User: The target is ribosomal silencing factor RsfS.

Target sequence: MGGTVLDSKAFAYQSAEILAQHKALNVLVMDVHEIAGWADYFVLATSTSSTHMRGLQKHIEEFLDSEKIDLLNRPEVTDDQCWLLMDAQDVIINIMSAEAREFYDLESLWFNAPRFAVTFRGNGI

Starting nanobody, with each chain numbered sequentially: EVQLVESGGGVVQPGGSLRLSCVASRITYNLVLMAWYRQTPGNQRDWLATIFAPGLTQYADSVKGRFTVSRDNAKNTVYLQMNSLRPEDTALYYCRDSGGRYWGQGTLVTVSS

The two are predicted to dock like this:
Amino acid sequence: MGGTVLDSKAFAYQSAEILAQHKALNVLVMDVHEIAGWADYFVLATSTSSTHMRGLQKHIEEFLDSEKIDLLNRPEVTDDQCWLLMDAQDVIINIMSAEAREFYDLESLWFNAPRFAVTFRGNGI
Amino acid sequence: EVQLVESGGGVVQPGGSLRLSCVASRITYNLVLMAWYRQTPGNQRDWLATIFAPGLTQYADSVKGRFTVSRDNAKNTVYLQMNSLRPEDTALYYCRDSGGRYWGQGTLVTVSS
């Protein structure tokens, strides 16, 4: 018996905190609901290796399981393992190498979107 | 400025297929994502599919399994392959670049029984 109604903002920030807790760098939540038209939030995080990226993925999947949330699409990763995308309905989680993050520059894509950095020390935002 | 031109629309019977194209000019190296939308009169535009530059894709539930988005970066072109078309797929179809402010004229798809 599953199903929990976790609003997309809460899910985005909780996912971001998990990523920061597990040592992802430069964790950022962007509110794109007025801009993208198909998602409410993008979560960006930088992994330091492919092994770290897979570990971050596992932690997010455990969180999804605990909340009974199904992904809309299968997680996708680039062949060179520099960008992992998880589509959690209204929240798109992007775990990227530093090089991919700079190259693709999703932050400039939505330069007008409100954005909030997330650090692991509790919720001091 | 960015220019996106959709094509490939037409009239098909239910169960048929169409392939839409979207040619982008003036923006090829900054197209980190491209997306397809559709609109019926009096309604908001509905998102259908997104494709990112390295080939990652996402689909709306309403089209998953029937529609496939692809891109040819050398030709600055994004495609939407539409299979198993239904009358409710009748709409004006648009492509859109990253963060784009403007919508083109679109390409009309009519699925008539």

Every binding verdict here is computed from predicted structures, with nothing measured.

What does V32L do in the binder's CDR1? The starting design has no reliable pose, so V32's contacts are unknown.

Advisor: The score is essentially unchanged, and the starting design remains the parent. The mutant also lacks a reliable pose, leaving no contacts to interpret.

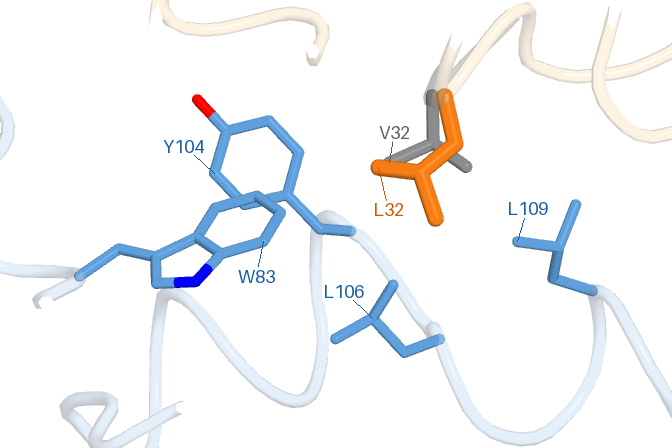
V32L is shown with the old side chain gray, the new one orange, and target W83, Y104, L106 and L109 blue. Throughout, dashed lines are the polar contacts of just the one model drawn; only those that persist from model to model count as bonds in the text.

User: What about Q58R in CDR2, where the glutamine's partners are likewise unknown?

Advisor: Predicted affinity increases, and this mutant becomes the parent. R58 forms a salt bridge with target D87, hydrogen-bonds to the backbone of W38 and Q89, and rests against W38 and L72. Its long, charged side chain probably anchors the pose.

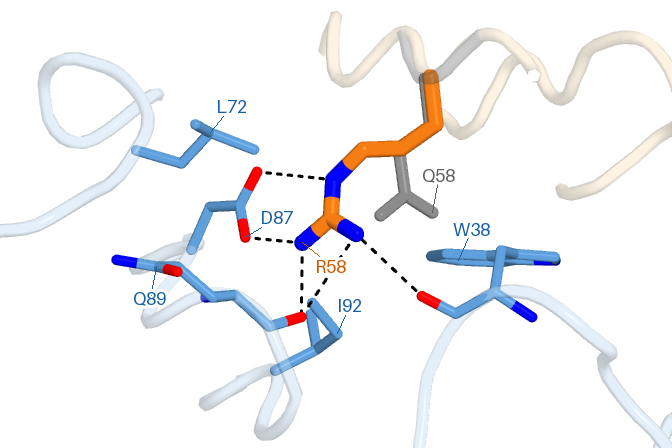
Q58R is shown near target W38, L72, D87 and Q89, with the old binder overlaid on the new pose.

User: How does T50G/S98T fare? T50 in CDR2 lies against target W38 and hydrogen-bonds to it, while S98 in CDR3 grazes W110.

Advisor: The calculation disfavors it, and no dependable pose emerges. Glycine cannot supply threonine's hydroxyl or packing surface, which may explain the loss, though S98T could contribute.

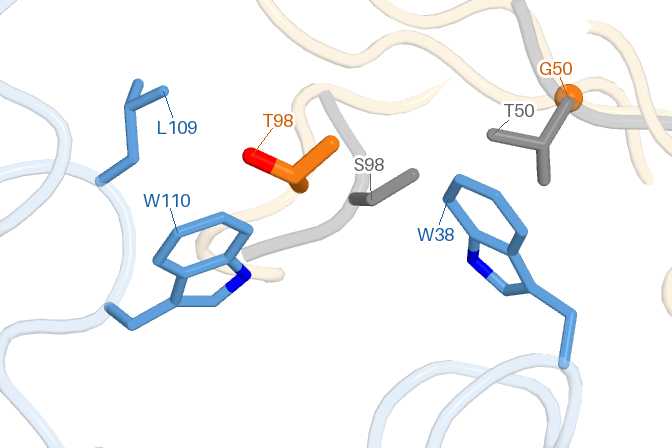
T50G/S98T is shown with target W38, L109 and W110.

User: And Y29L/R58K? Y29 in CDR1 brushes target L109, and R58 holds D87 and the backbone of W38 and Q89.

Advisor: This mutant is inferior by the score, and its placement is uncertain. Lysine keeps the charge but lacks arginine's spread of hydrogen-bond donors. That is a plausible cause, although Y29L's effect is not separated.

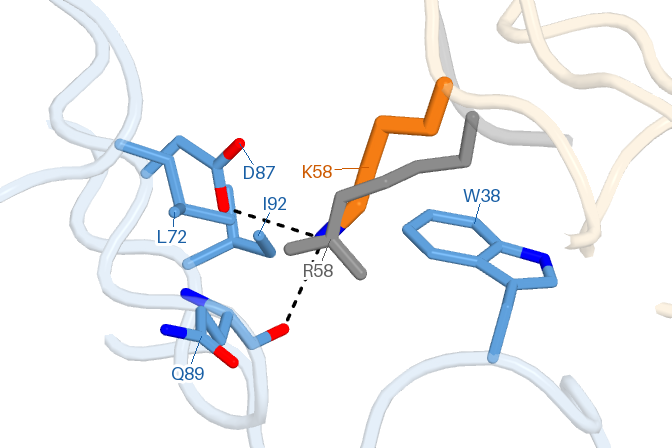
R58K is shown with target W38, L72, D87 and Q89.

User: What happens with Y29K/R101L? Y29 just reaches target L109, and R101 in CDR3 leans on F111.

Advisor: Predicted affinity holds about level, so the parent stays. K29 skims target F103, Y104 and D105, while L101 finds no consistent partner. Binder L33 and S98 gain contact with target L109, perhaps offsetting that loss.

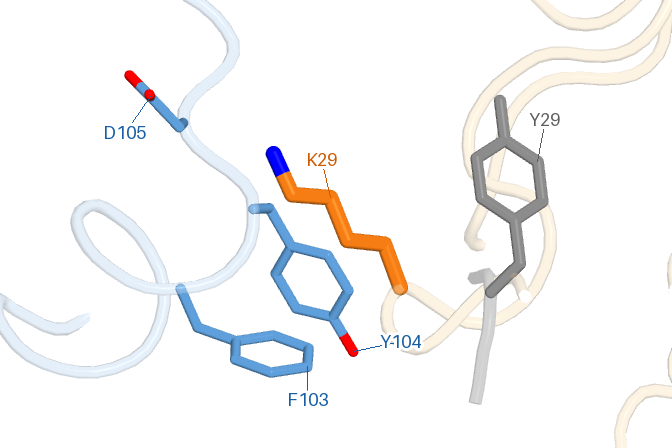
Y29K is shown near target F103, Y104 and D105, with the old binder overlaid on the new pose.

User: What of L33F/P54L? L33 in CDR1 meets target W38, F42 and W110; P54 in CDR2 meets E76, T78, W83 and L85.

Advisor: Predicted affinity decreases. F33 trades target W110 for L85, L106 and L109, while L54 keeps only E76 and W83. Binder F52 loses target F42, and binder L56 loses target L85, suggesting that the bulkier pair displaces its neighbors.

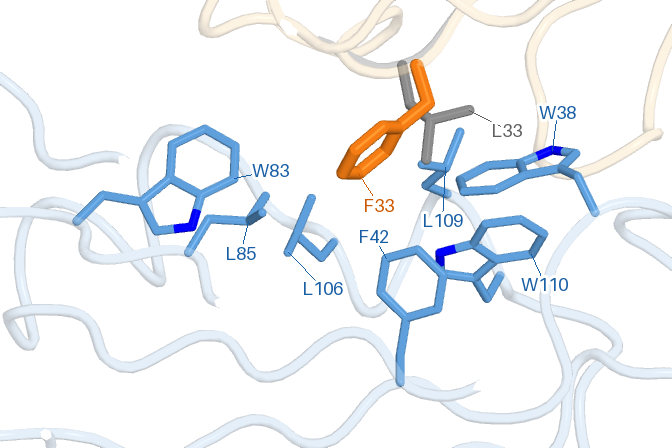
L33F is shown with target W38, F42, L85, L106, L109 and W110.

User: And F52G/R101F? F52 in CDR2 sits against target F42, W83 and L85, and R101 against F111.

Advisor: The calculation strongly disfavors this pair and gives no trustworthy pose. Removing the ring at 52 probably leaves a hydrophobic patch uncovered, but R101F may share the blame.

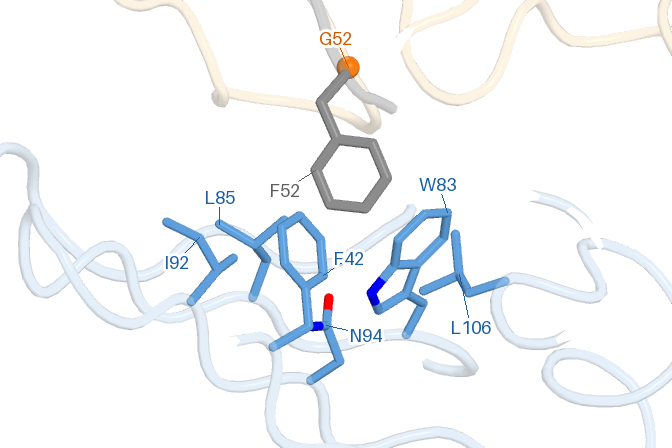
F52G is shown with target F42, W83, L85 and I92.

User: What does L33I do, given the leucine's contacts with target W38, F42 and W110?

Advisor: It is superior by the score and joins Q58R in the parent. I33 keeps target W38 and F42 and exchanges W110 for L106 and L109. Contact with target E76 passes from binder P54 to L56. Branching nearer the backbone seems to fit this hydrophobic surface without adding bulk.

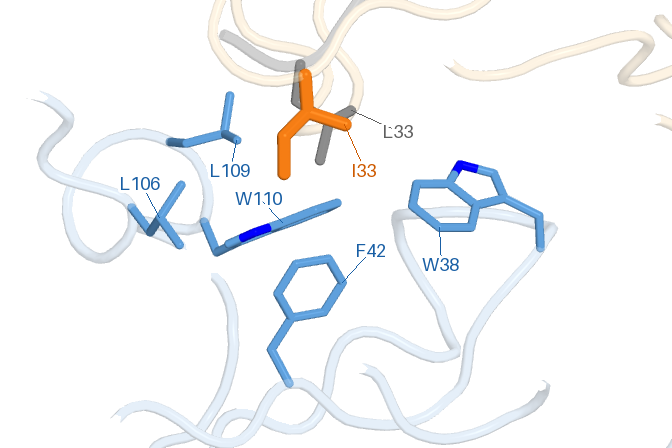
L33I is shown with target W38, F42, L106, L109 and W110.

User: How about F52Y/G99N? F52 now touches target W38, F42 and L85, while G99 in CDR3 skirts I35, L109 and W110.

Advisor: Predicted affinity decreases sharply. With no reliable pose, contacts cannot explain why. Both mutations put polar groups near hydrophobic residues, which might be costly.

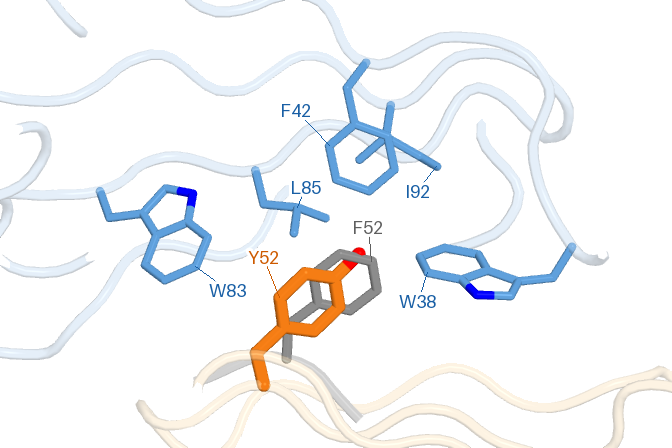
F52Y is shown with target W38, F42, W83 and L85.

User: And G55L/R101K? G55 in CDR2 grazes target E76, and R101 lies along L109 and F111.

Advisor: This mutant is far inferior by the score. L55 reaches target E76, V77, T78 and W83, but K101 retains only F111, and binder S98 loses target W110. The added packing may come at CDR3's expense, though neither mutation is isolated.

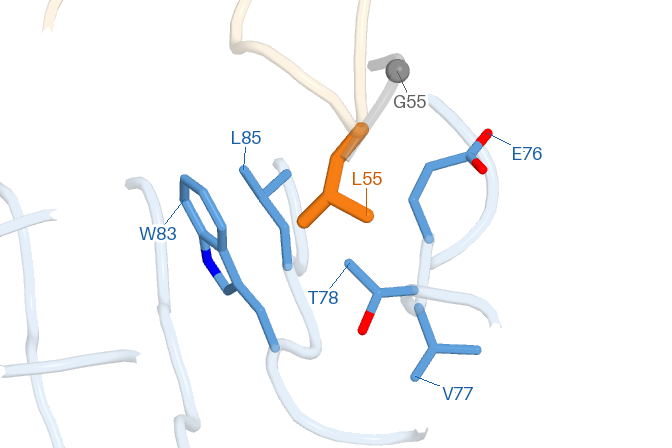
G55L is shown with target E76, V77, T78 and W83.

User: What follows from I33M/R58Q? I33 contacts target W38, F42, L106 and L109; R58 engages W38, L72, D87 and Q89.

Advisor: It is heavily disfavored by the calculation, and the pose becomes uncertain. Glutamine cannot form the salt bridge, so losing the arginine anchor is a likely cause. Methionine's share is unknown.

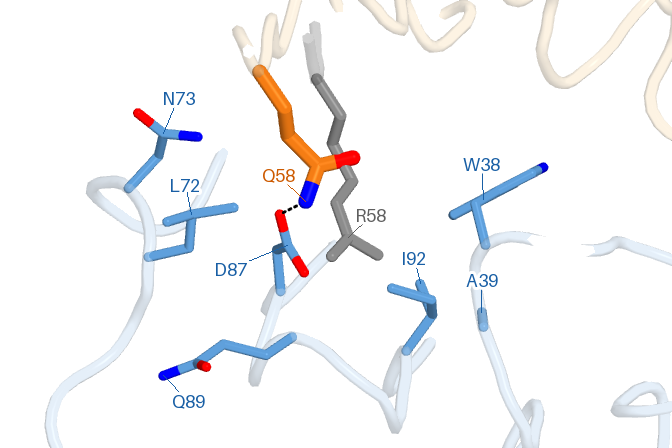
R58Q is shown with target W38, L72, D87 and Q89.

User: What about F52Y alone, changing the ring that meets target W38, F42 and L85?

Advisor: Predicted affinity decreases. Y52 keeps target W38 and L85 but swaps F42 for W83, while binder N30 gains a hydrogen bond to the backbone of target F103. In this parent, accommodating the hydroxyl may shift the ring unfavorably.

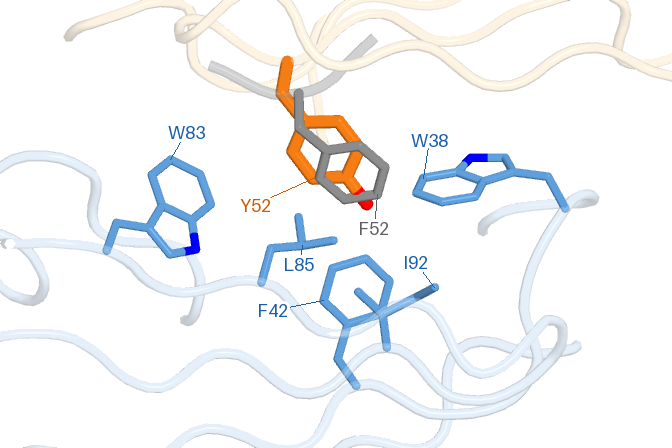
F52Y is shown with target W38, F42, W83, L85 and I92.

User: And F52Y/L56F? F52 touches target W38, F42 and L85, and L56 in CDR2 touches E76 and L85.

Advisor: The calculation strongly favors this mutant, and both mutations enter the parent. F56 spreads across target E76, V77, T78, W83 and L85, and Y52 meets F42, W83 and L85. Binder N30 and R96 gain hydrogen bonds to the backbone of target F103 and I35, respectively, and binder V32 reaches target L109.

Since F52Y alone is disfavored, L56F makes the difference here, perhaps by seating both rings around target W83. Whether F56 needs the tyrosine is untested.

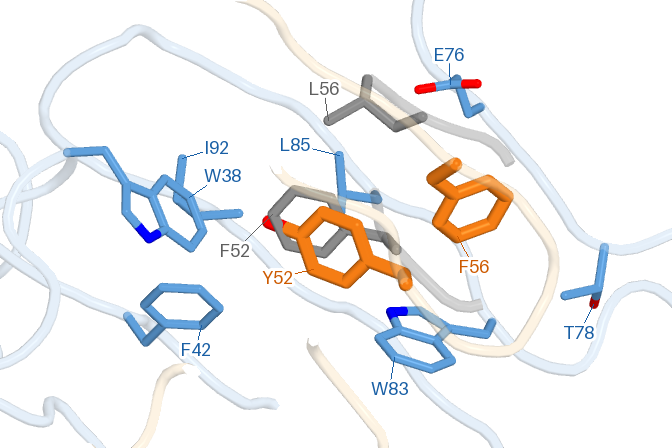
F52Y/L56F is shown with target F42, E76, T78, W83 and L85.

User: How does V32P/G99N compare? V32 rests on target W83, Y104, L106 and L109, and G99 brushes I35, L109 and W110.

Advisor: It roughly ties with the parent, which stays. P32 loses target W83. N99 presses against target I35, L109 and W110 and hydrogen-bonds to N112 and the L109 backbone. Binder N30 adds packing with target F103, while binder Y52 loses target F42. The gains and losses may cancel.

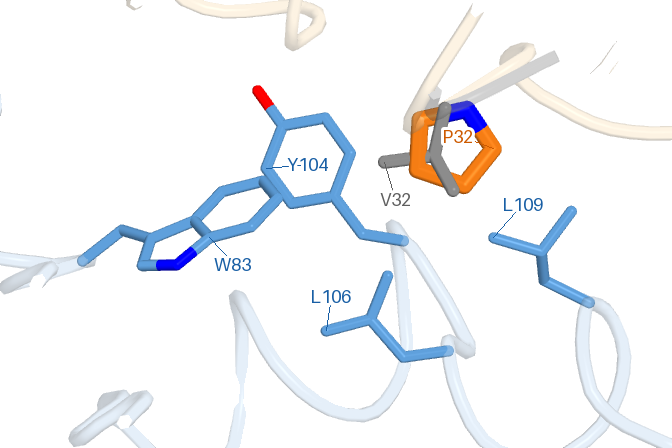
V32P is shown with target W83, Y104, L106 and L109.

User: What does I33F do where isoleucine meets target W38, F42, L106 and L109?

Advisor: Predicted affinity decreases steeply. F33 touches only target W38 and W110. Binder Y52 loses target F42, and binder S98 loses its hydrogen bond to target W38. The ring is probably too large, consistent with the result for L33F/P54L.

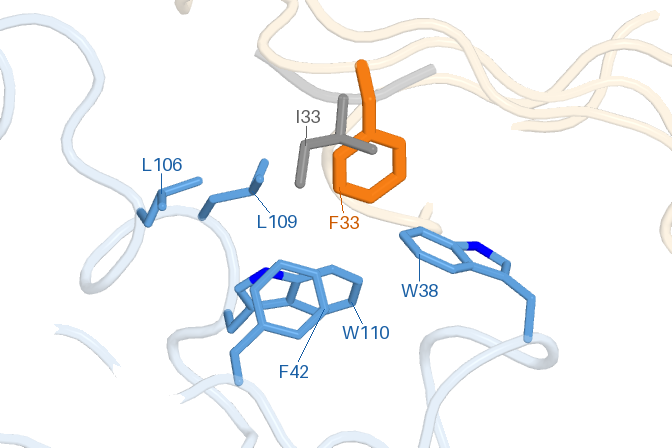
I33F is shown with target W38, F42, L106, L109 and W110.

User: And V32P alone, replacing the valine against target W83, Y104, L106 and L109?

Advisor: The calculation has no clear preference, so V32 stays. Proline keeps those partners except W83, while binder N30 and I33 gain packing with target F103 and W110, respectively. Either compact nonpolar residue appears acceptable.

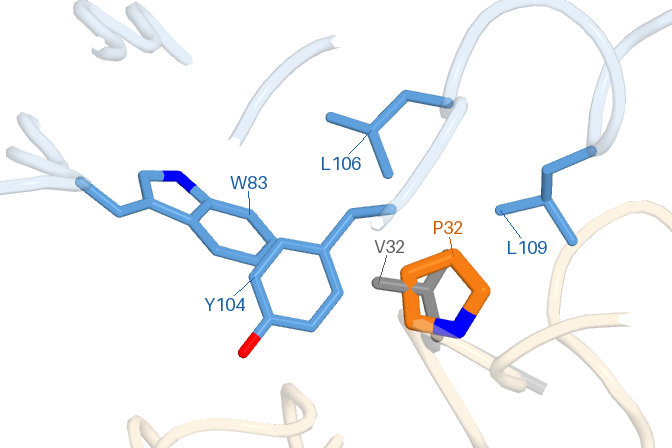
V32P is shown beside target W83, Y104, L106 and L109.

User: What about F56M/G99K? F56 covers target E76, V77, T78, W83 and L85, while G99 lightly touches I35, L109 and W110.

Advisor: By the score, it is greatly inferior. M56 keeps only target E76 and L85, and K99 contacts L109. Binder R96 and S98 lose their hydrogen bonds, and I33 loses target L106, although Y52 gains target W38 and S98 gains target L109. Methionine, like leucine, probably covers too little of the patch, but G99K may also hurt.

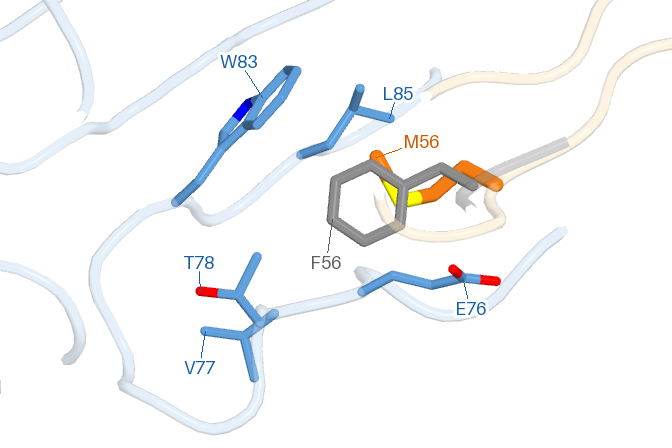
F56M is shown with target E76, V77, T78, W83 and L85.

User: How does N30R fare in CDR1, where the asparagine hydrogen-bonds to the backbone of target F103?

Advisor: Predicted affinity is about the same, and the parent is retained. R30 keeps that bond and lies against target F103 and Y104, while binder V32 loses target L109, apparently an even trade.

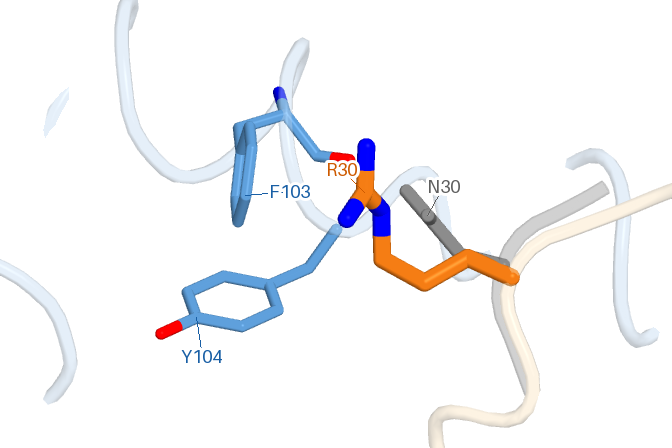
N30R is shown with target F103 and Y104.

User: Which design is best overall, and what does this target want from a binder?

Advisor: The best is L33I/F52Y/L56F/Q58R, far superior to the start by the score and with a confidently predicted interface.

Final sequence: EVQLVESGGGVVQPGGSLRLSCVASRITYNLVIMAWYRQTPGNQRDWLATIYAPGFTRYADSVKGRFTVSRDNAKNTVYLQMNSLRPEDTALYYCRDSGGRYWGQGTLVTVSS

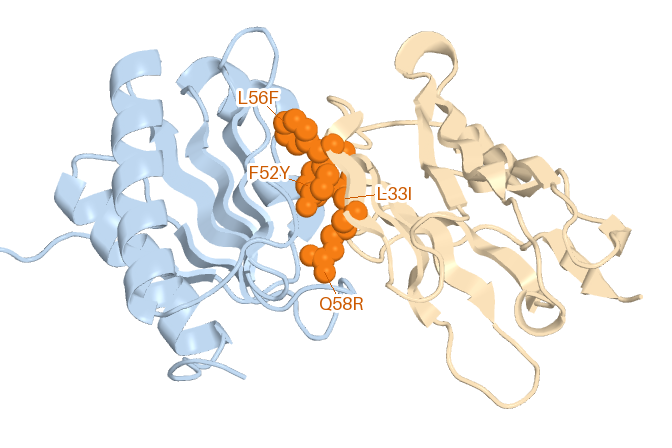
The final complex shows the target in pale blue and the binder in pale orange, with side chains that differ from the start as orange spheres.

The predictions favor hydrophobic packing secured by a charged anchor. Binder position 58 prefers arginine, which pairs with target D87 and bonds to nearby backbone. Position 33 prefers isoleucine against target W38, F42, L106 and L109. Aromatic rings at 52 and 56 cover the surface around target W83 and L85, with Y52 favored only alongside F56.

In support, a compact nonpolar residue at binder position 32 meets target Y104, L106 and L109, and binder P54 meets target T78 and W83. Binder W47, T50 and S98 engage target W38, while binder N30, Y37, R96 and R101 hydrogen-bond to the target's backbone.

The predictions argue against phenylalanine at 33. Less certainly, because the mutations come in pairs, they also disfavor replacing R58 or F56, putting glycine at 50 or 52, and putting leucine at 54 or 55. Extra contacts at 30 or 99 bring no clear predicted gain.